# Tuning a minibinder against lambda head decoration protein D

Target, bacteriophage lambda head decoration protein D: MKNFISQGNTLTFTNDTGAPISSGSGALLGTIFGVAAGDIAENASGILNLVGTYELAKAPSEAWSLGTAVYWDNTAKHCTNVATDNTLIGAAIEAVGGGATDILGKVRLNGSFG

Starting minibinder, 72 residues: QNKYNIIKTIAIGIAFILRKRGYRREGKKSKNAPPPSEEEIRKLVDEFIEKYKGYVDEEDSEEIAKLAKELL

Predicted starting complex, target first:
Amino acid sequence: MKNFISQGNTLTFTNDTGAPISSGSGALLGTIFGVAAGDIAENASGILNLVGTYELAKAPSEAWSLGTAVYWDNTAKHCTNVATDNTLIGAAIEAVGGGATDILGKVRLNGSFG
Amino acid sequence: QNKYNIIKTIAIGIAFILRKRGYRREGKKSKNAPPPSEEEIRKLVDEFIEKYKGYVDEEDSEEIAKLAKELL
Repeated sequence: MKNFISQGNTLTFTNDTGAPISSGSGALLGTIFGVAAGDIAENASGILNLVGTYELAKAPSEAWSLGTAVYWDNTAKHCTNVATDNTLIGAAIEAVGGGATDILGKVRLNGSFG
Repeated sequence: QNKYNIIKTIAIGIAFILRKRGYRREGKKSKNAPPPSEEEIRKLVDEFIEKYKGYVDEEDSEEIAKLAKELL
């Protein structure tokens, strides 16, 4: 196949966000969301994982069910089930409670952009 | 690791709990509500650190408390 480049599971980019990105952190580049594959210094080249299942920070006091649509809040730097002003990144792969101390959720990244 | 996202979200959670309990940010004068005590903040920080061992630890305690006060 002459037009195949890659599986499209990762993105190599130069971190021009103005701050370092820590390994395992969610990062939003325009409309592309991914999880940093390693520590990425400001102005350095790095890799985002665009697909996969990750345990990510979740907005407190928000319950999710299996299949809940998950969005990235780029101000708070965590996942939320609130669509408004946030970027769709995937879906919850298991339920998580809505307690004030329930701040992690498991998300399958959809590889979509929006 | 994704520790910074987790620290920030813990701080948001603490700030949310404190607001529901009627506290206000230190220095605001729009109401008679008091700022939270250091003891109350530490109790919440300790609760989160205990729940999320392996992601955060006692060394993160001061940063979490500082961020929670700033986000309140």

The site combines target strand residues, including Glu55, His78 and Leu104, with loops around Ser23, Pro60, Ala76 and Ala100 to Ile103. The binder meets it with its N-terminus, helix 1, the end of helix 2 and the following loop. All structures and binding effects here are computed, not measured. Each design is compared with its parent, the best design so far.

## Helix 1 against the target loops

Problem: Sort I12R into one of three bins: predicted stronger binder, weaker binder, or no change.

Solution: Predicted stronger, and the edit is kept. Binder Ile12 rests against target Pro60, whereas Arg12 only grazes target Ala76 in a shifted pose. Arginine forms no salt bridge with the target, so the gain may come from the repositioning.

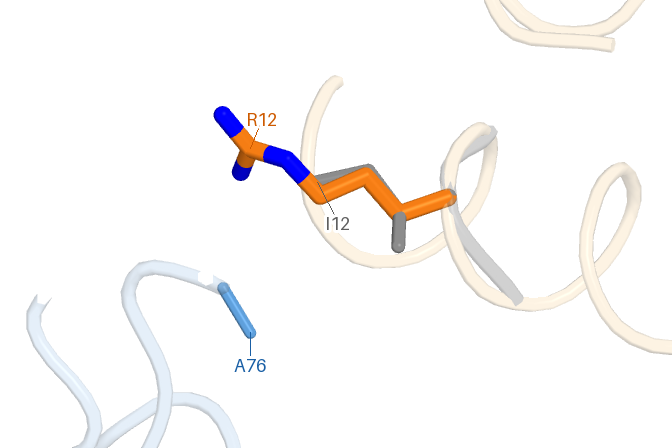
I12R near target Ala76, with the old binder overlaid on the new pose, the old side chain gray, the new one orange and target residues blue. In every panel, a dashed line is a polar contact in that particular model; the discussion ignores those that don't recur across predictions.

Problem: The N5G design and its parent are predicted to bind about equally. True or false?

Solution: False; predicted binding is worse, and the parent stays. Binder Asn5 hydrogen-bonds to the backbone of target Ser23, while Gly5 makes no lasting contact. Either the lost bond or glycine's tendency to loosen a helix could be responsible, and this design cannot separate them.

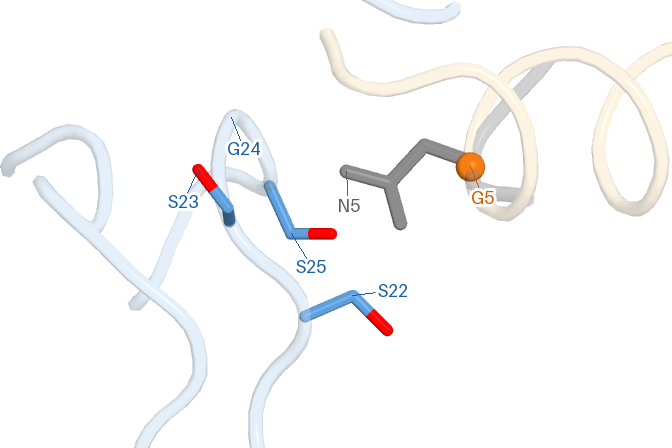
N5G beside target Ser22, Ser23, Gly24 and Ser25.

Problem: Which direction does predicted affinity move with G13W?

Solution: Sharply downward, so glycine stays. Binder Gly13 just brushes target Ile103, and with tryptophan the binder cannot be placed reliably. The helix probably lies too close to the target here to admit a bulky ring.

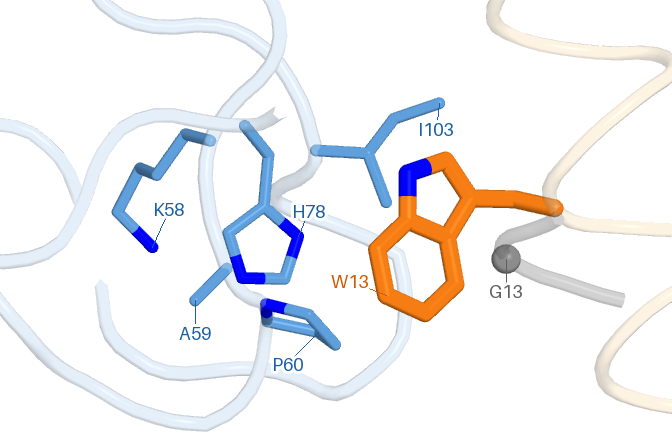
G13W with target Lys58, Ala59, Pro60, His78 and Ile103.

Problem: Is F16E expected to give a stronger binder, a weaker one, or no change?

Solution: A weaker one in the prediction, and it is dropped. Binder Phe16 and Glu16 both touch target Pro60, and glutamate adds a hydrogen bond to target Ser61. The pose shifts: binder Asn2 and Arg12 gain hydrogen bonds, while binder Thr9 leaves target Ala57. The new bonds apparently cannot replace an aromatic face against proline.

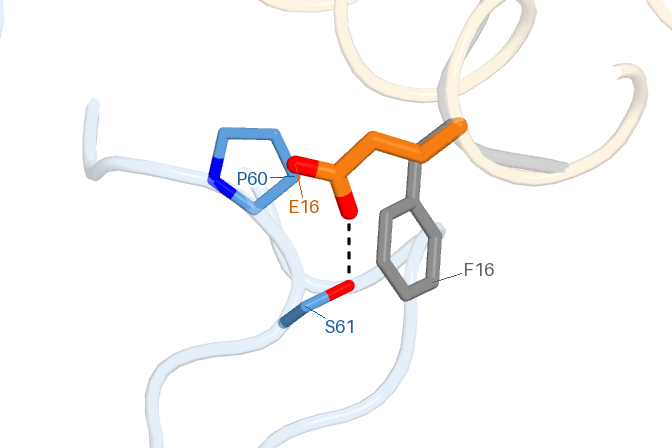
F16E by target Pro60 and Ser61, with the old binder overlaid on the new pose.

## A distant loop and the interface rim

Problem: P35I leaves computed binding about equal to the parent's. True or false?

Solution: False; computed binding improves, and this design becomes the parent. Neither proline nor isoleucine at this binder loop position holds a target contact. Elsewhere, binder Phe16 gains target Ala76 and His78, and binder Ile17 gains target Pro60. Binder Ile6 and Tyr52 lose target Leu104, and binder Lys51 loses a hydrogen bond to target Thr101. The benefit seems indirect, perhaps a change in how helix 1 is seated.

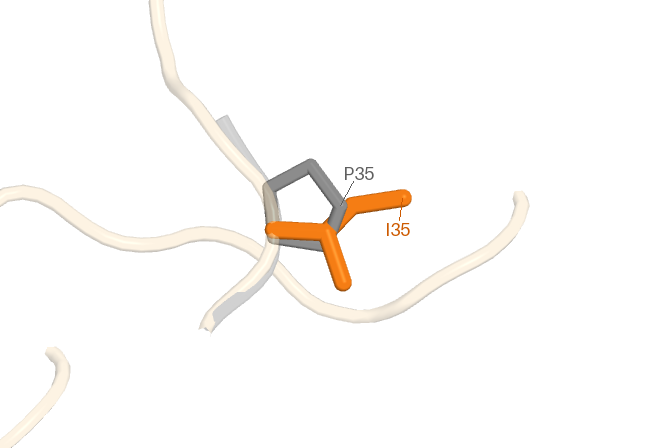
P35I, with the old binder overlaid on the new pose and no target residue near enough to draw.

Problem: Which way does I17Y move modelled affinity?

Solution: It stays about level, and isoleucine remains. On helix 1, binder Ile17 leans on target Pro60, while Tyr17 reaches target Ala100 instead. Binder Tyr52 also regains target Leu104. This looks like an even trade of nonpolar contacts.

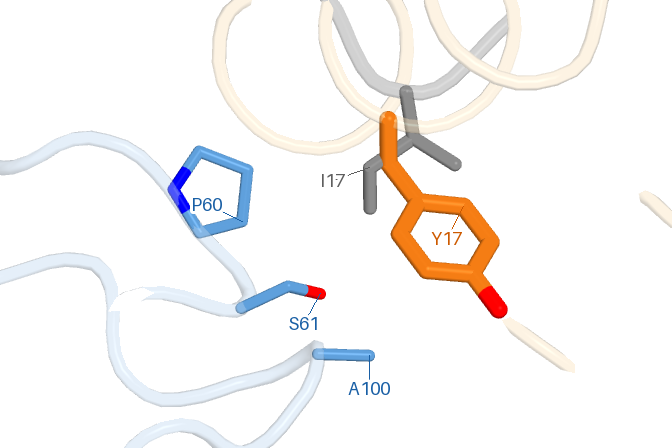
I17Y with target Pro60, Ser61 and Ala100.

Problem: Classify the prediction for Y52L: stronger, weaker, or no change.

Solution: No appreciable change, so the parent stands. Binder Tyr52, just past helix 2, lies against target Ile103 and hydrogen-bonds to the target backbone at Thr101 and Ile103. Leu52 keeps only the packing. Those bonds may add little net benefit, since water can also satisfy such groups.

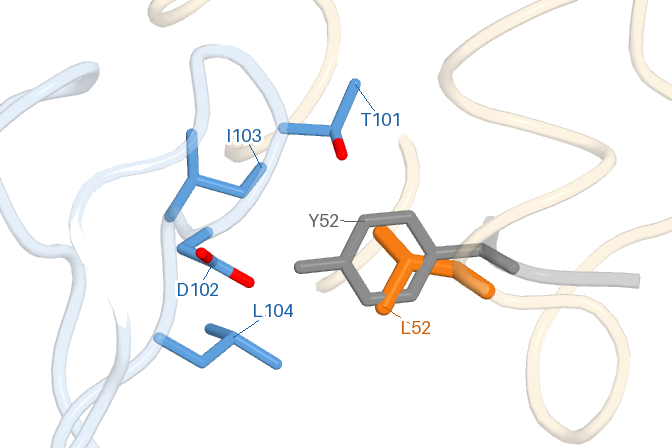
Y52L beside target Thr101, Asp102, Ile103 and Leu104.

## The patch around target Pro60

Problem: The F16Q design should bind about as well as its parent in the model. True or false?

Solution: False; predicted binding is far worse, and the edit is discarded. Binder Phe16 now spans target Pro60, Ala76 and His78, but Gln16 retains only Pro60. The pose shifts and binder Ile17 loses that proline, although contacts form with target Leu104 and Glu55. Since neutral glutamine also suffers, charge alone is unlikely to explain the glutamate result.

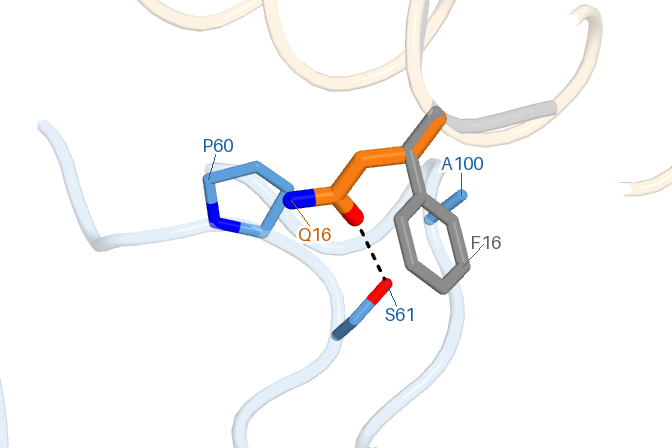
F16Q near target Pro60, Ser61 and Ala100, with the old binder overlaid on the new pose.

Problem: Where does F16I take the computed affinity?

Solution: Downward, and phenylalanine stays. In a shifted pose, binder Ile16 touches target Pro60 and Ala100 but gives up Ala76 and His78. Some contacts form elsewhere, while binder Ile17 and Phe48 lose target Pro60 and Ile103, respectively. Hydrophobicity alone seems insufficient, as a branched chain lacks the ring's flat face.

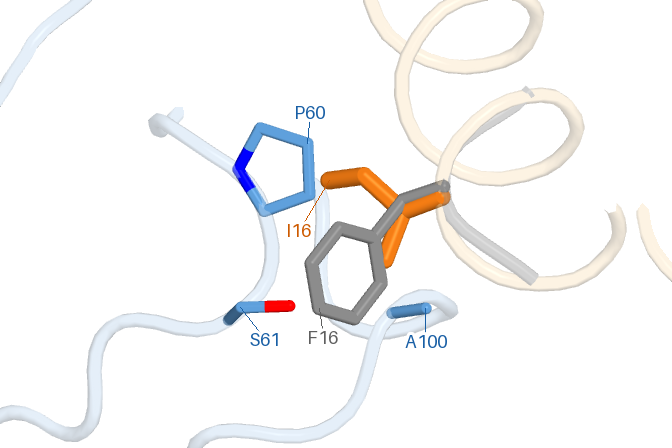
F16I near target Pro60, Ser61 and Ala100, with the old binder overlaid on the new pose.

Problem: Sort F16L by predicted binding: stronger, weaker, or no change.

Solution: Predicted much weaker, so the parent holds. Binder Leu16 abandons the patch that phenylalanine covers and only skims target Ser61. The pose moves, and binder Ile17 and Phe48 lose the same partners as with isoleucine, despite gains elsewhere. This again suggests that shape matters.

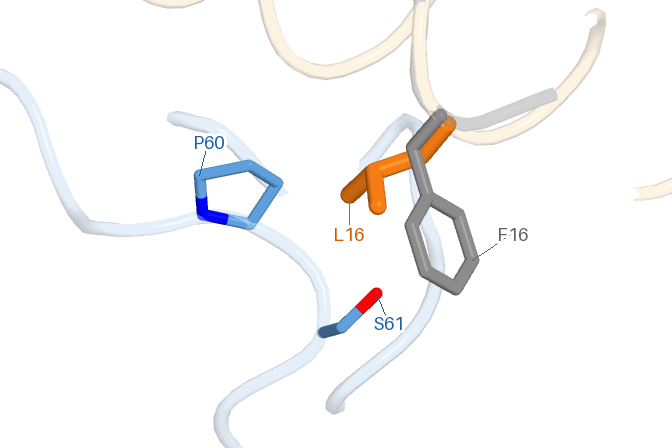
F16L by target Pro60 and Ser61, with the old binder overlaid on the new pose.

Problem: F16Y and the parent have about equal predicted affinity. True or false?

Solution: False; predicted affinity rises, and tyrosine is carried forward. Binder Tyr16 covers target Pro60, Ala76 and His78 just as phenylalanine does, consistent with a preference for an aromatic ring. The contacts do not explain the extra gain.

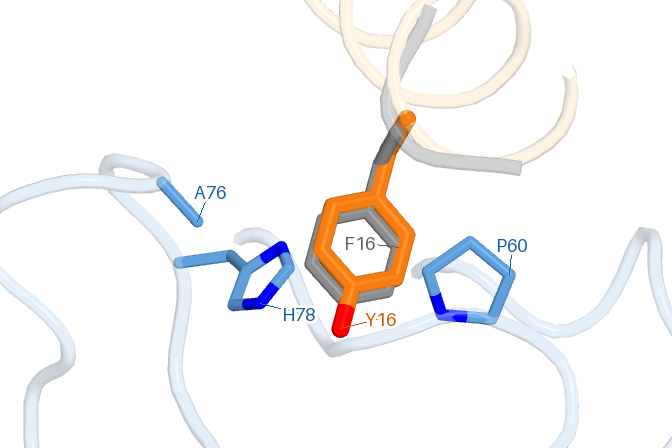
F16Y against target Pro60, Ala76 and His78.

## The nonpolar pair, target Ile103 and Leu104

Problem: In which direction does I6M move the expected affinity?

Solution: Upward, giving a new parent. Binder Ile6, early in helix 1, has no stable target contact in the parent, whereas Met6 reaches target Leu104. The longer, flexible chain plausibly bridges the gap. Binder Lys8 also gains a hydrogen bond to target Ser22, which may contribute.

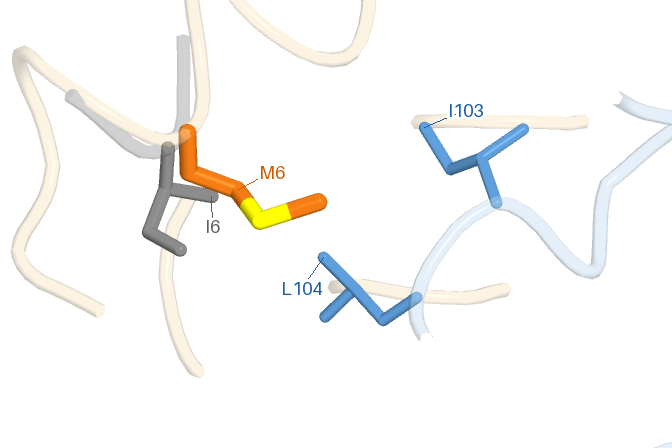
I6M with target Ile103 and Leu104.

Problem: Does I10A belong under stronger, weaker, or unchanged predicted binding?

Solution: Far weaker in the model, so isoleucine stays. Binder Ile10 presses against target Ile103, which Ala10 hardly reaches. Alanine suits helices well, so lost hydrophobic packing is the likely cause.

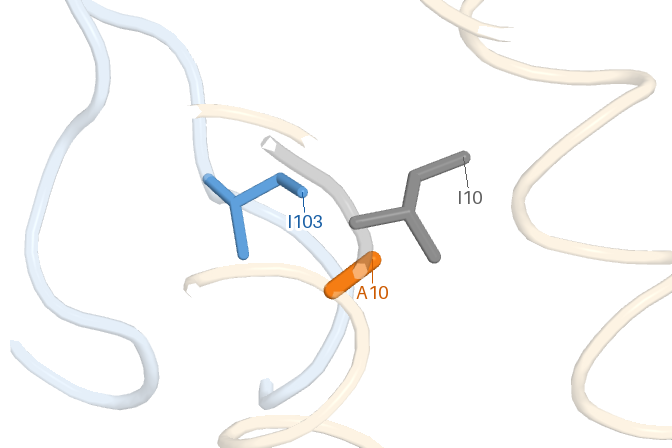
I10A opposite target Ile103.

## Polar groups around the interface

Problem: Y16F gives about the same computed binding as the current parent. True or false?

Solution: True, and tyrosine remains. Either binder ring covers target Pro60, Ala76 and His78. With binder Met6 present, removing the hydroxyl has no clear cost, so tyrosine's earlier advantage may depend on context.

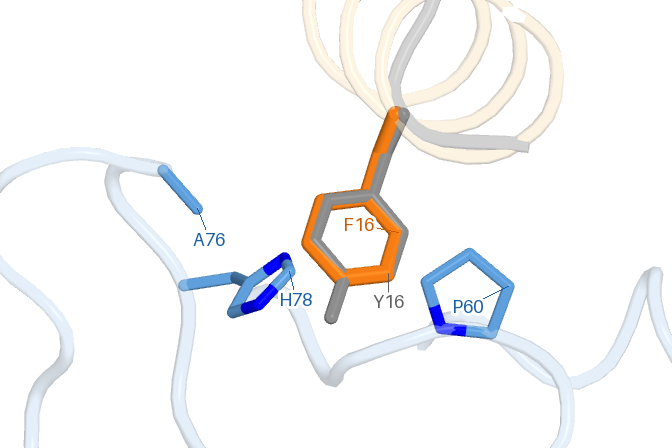
Y16F against target Pro60, Ala76 and His78.

Problem: Which way does predicted affinity go with K51N?

Solution: Essentially nowhere, and lysine stays. On helix 2, binder Lys51 touches target Thr101 and forms a salt bridge with target Asp102. Asn51 loses the bridge but keeps the threonine contact, adding hydrogen bonds to its side chain and backbone. One polar arrangement may offset the other.

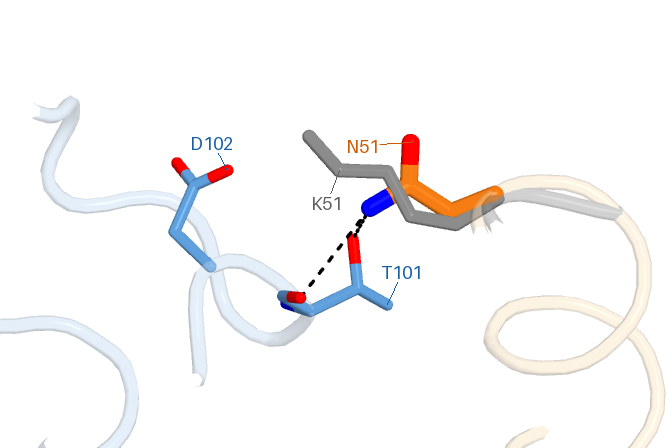
K51N beside target Thr101 and Asp102.

Problem: Choose a bin for N5S: predicted stronger, weaker, or no change.

Solution: No real change, so asparagine is retained. Binder Ser5 loses the hydrogen bond from Asn5 to the target Ser23 backbone and finds no steady replacement. Serine and glycine both lose this bond, yet only glycine is penalized, which points toward helix flexibility as glycine's problem.

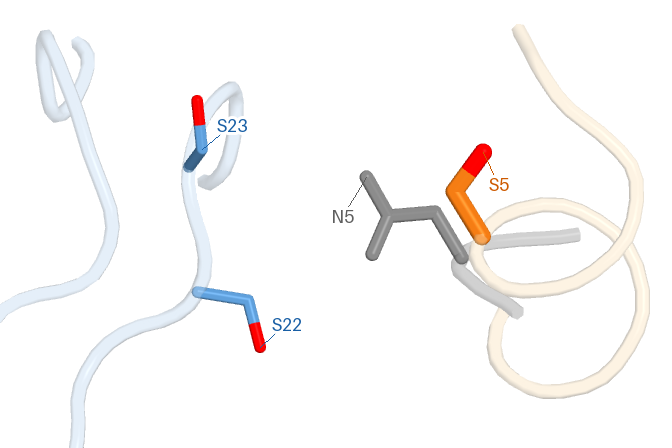
N5S near target Ser22 and Ser23.

## The whole interface

The best design, I6M/I12R/F16Y/P35I, is predicted to bind far better than the start, and its interface is modelled with confidence.

Its sequence: QNKYNMIKTIARGIAYILRKRGYRREGKKSKNAPIPSEEEIRKLVDEFIEKYKGYVDEEDSEEIAKLAKELL

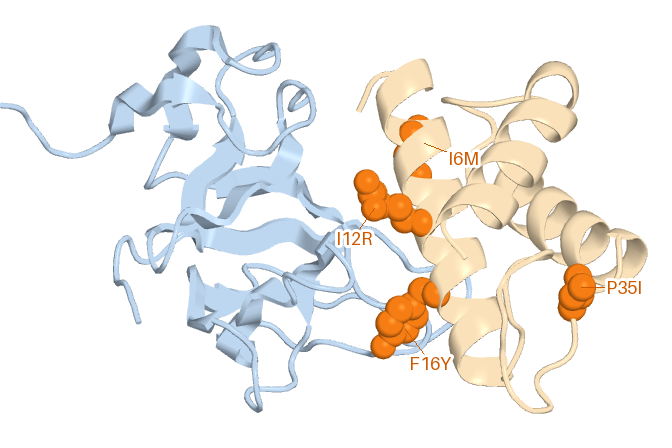
The final complex, with the target pale blue, the binder pale orange and the side chains of I6M/I12R/F16Y/P35I as orange spheres.

The predictions favor a close, largely nonpolar fit along binder helix 1. Position 16 wants tyrosine or phenylalanine across target Pro60, Ala76 and His78. Position 10 wants isoleucine's bulk against target Ile103, and position 6 benefits from methionine's reach to target Leu104. Binder Arg12 and Ile35 are also favored, apparently indirectly.

Binder Thr9 and Phe48 contact target Ile103 too, though neither is tested. The binder tolerates serine at 5, tyrosine at 17, asparagine at 51 and leucine at 52, suggesting that individual polar bonds matter less than the central packing. The predictions argue against glycine at 5, alanine at 10, tryptophan's bulk at 13, and every nonaromatic side chain tried at 16.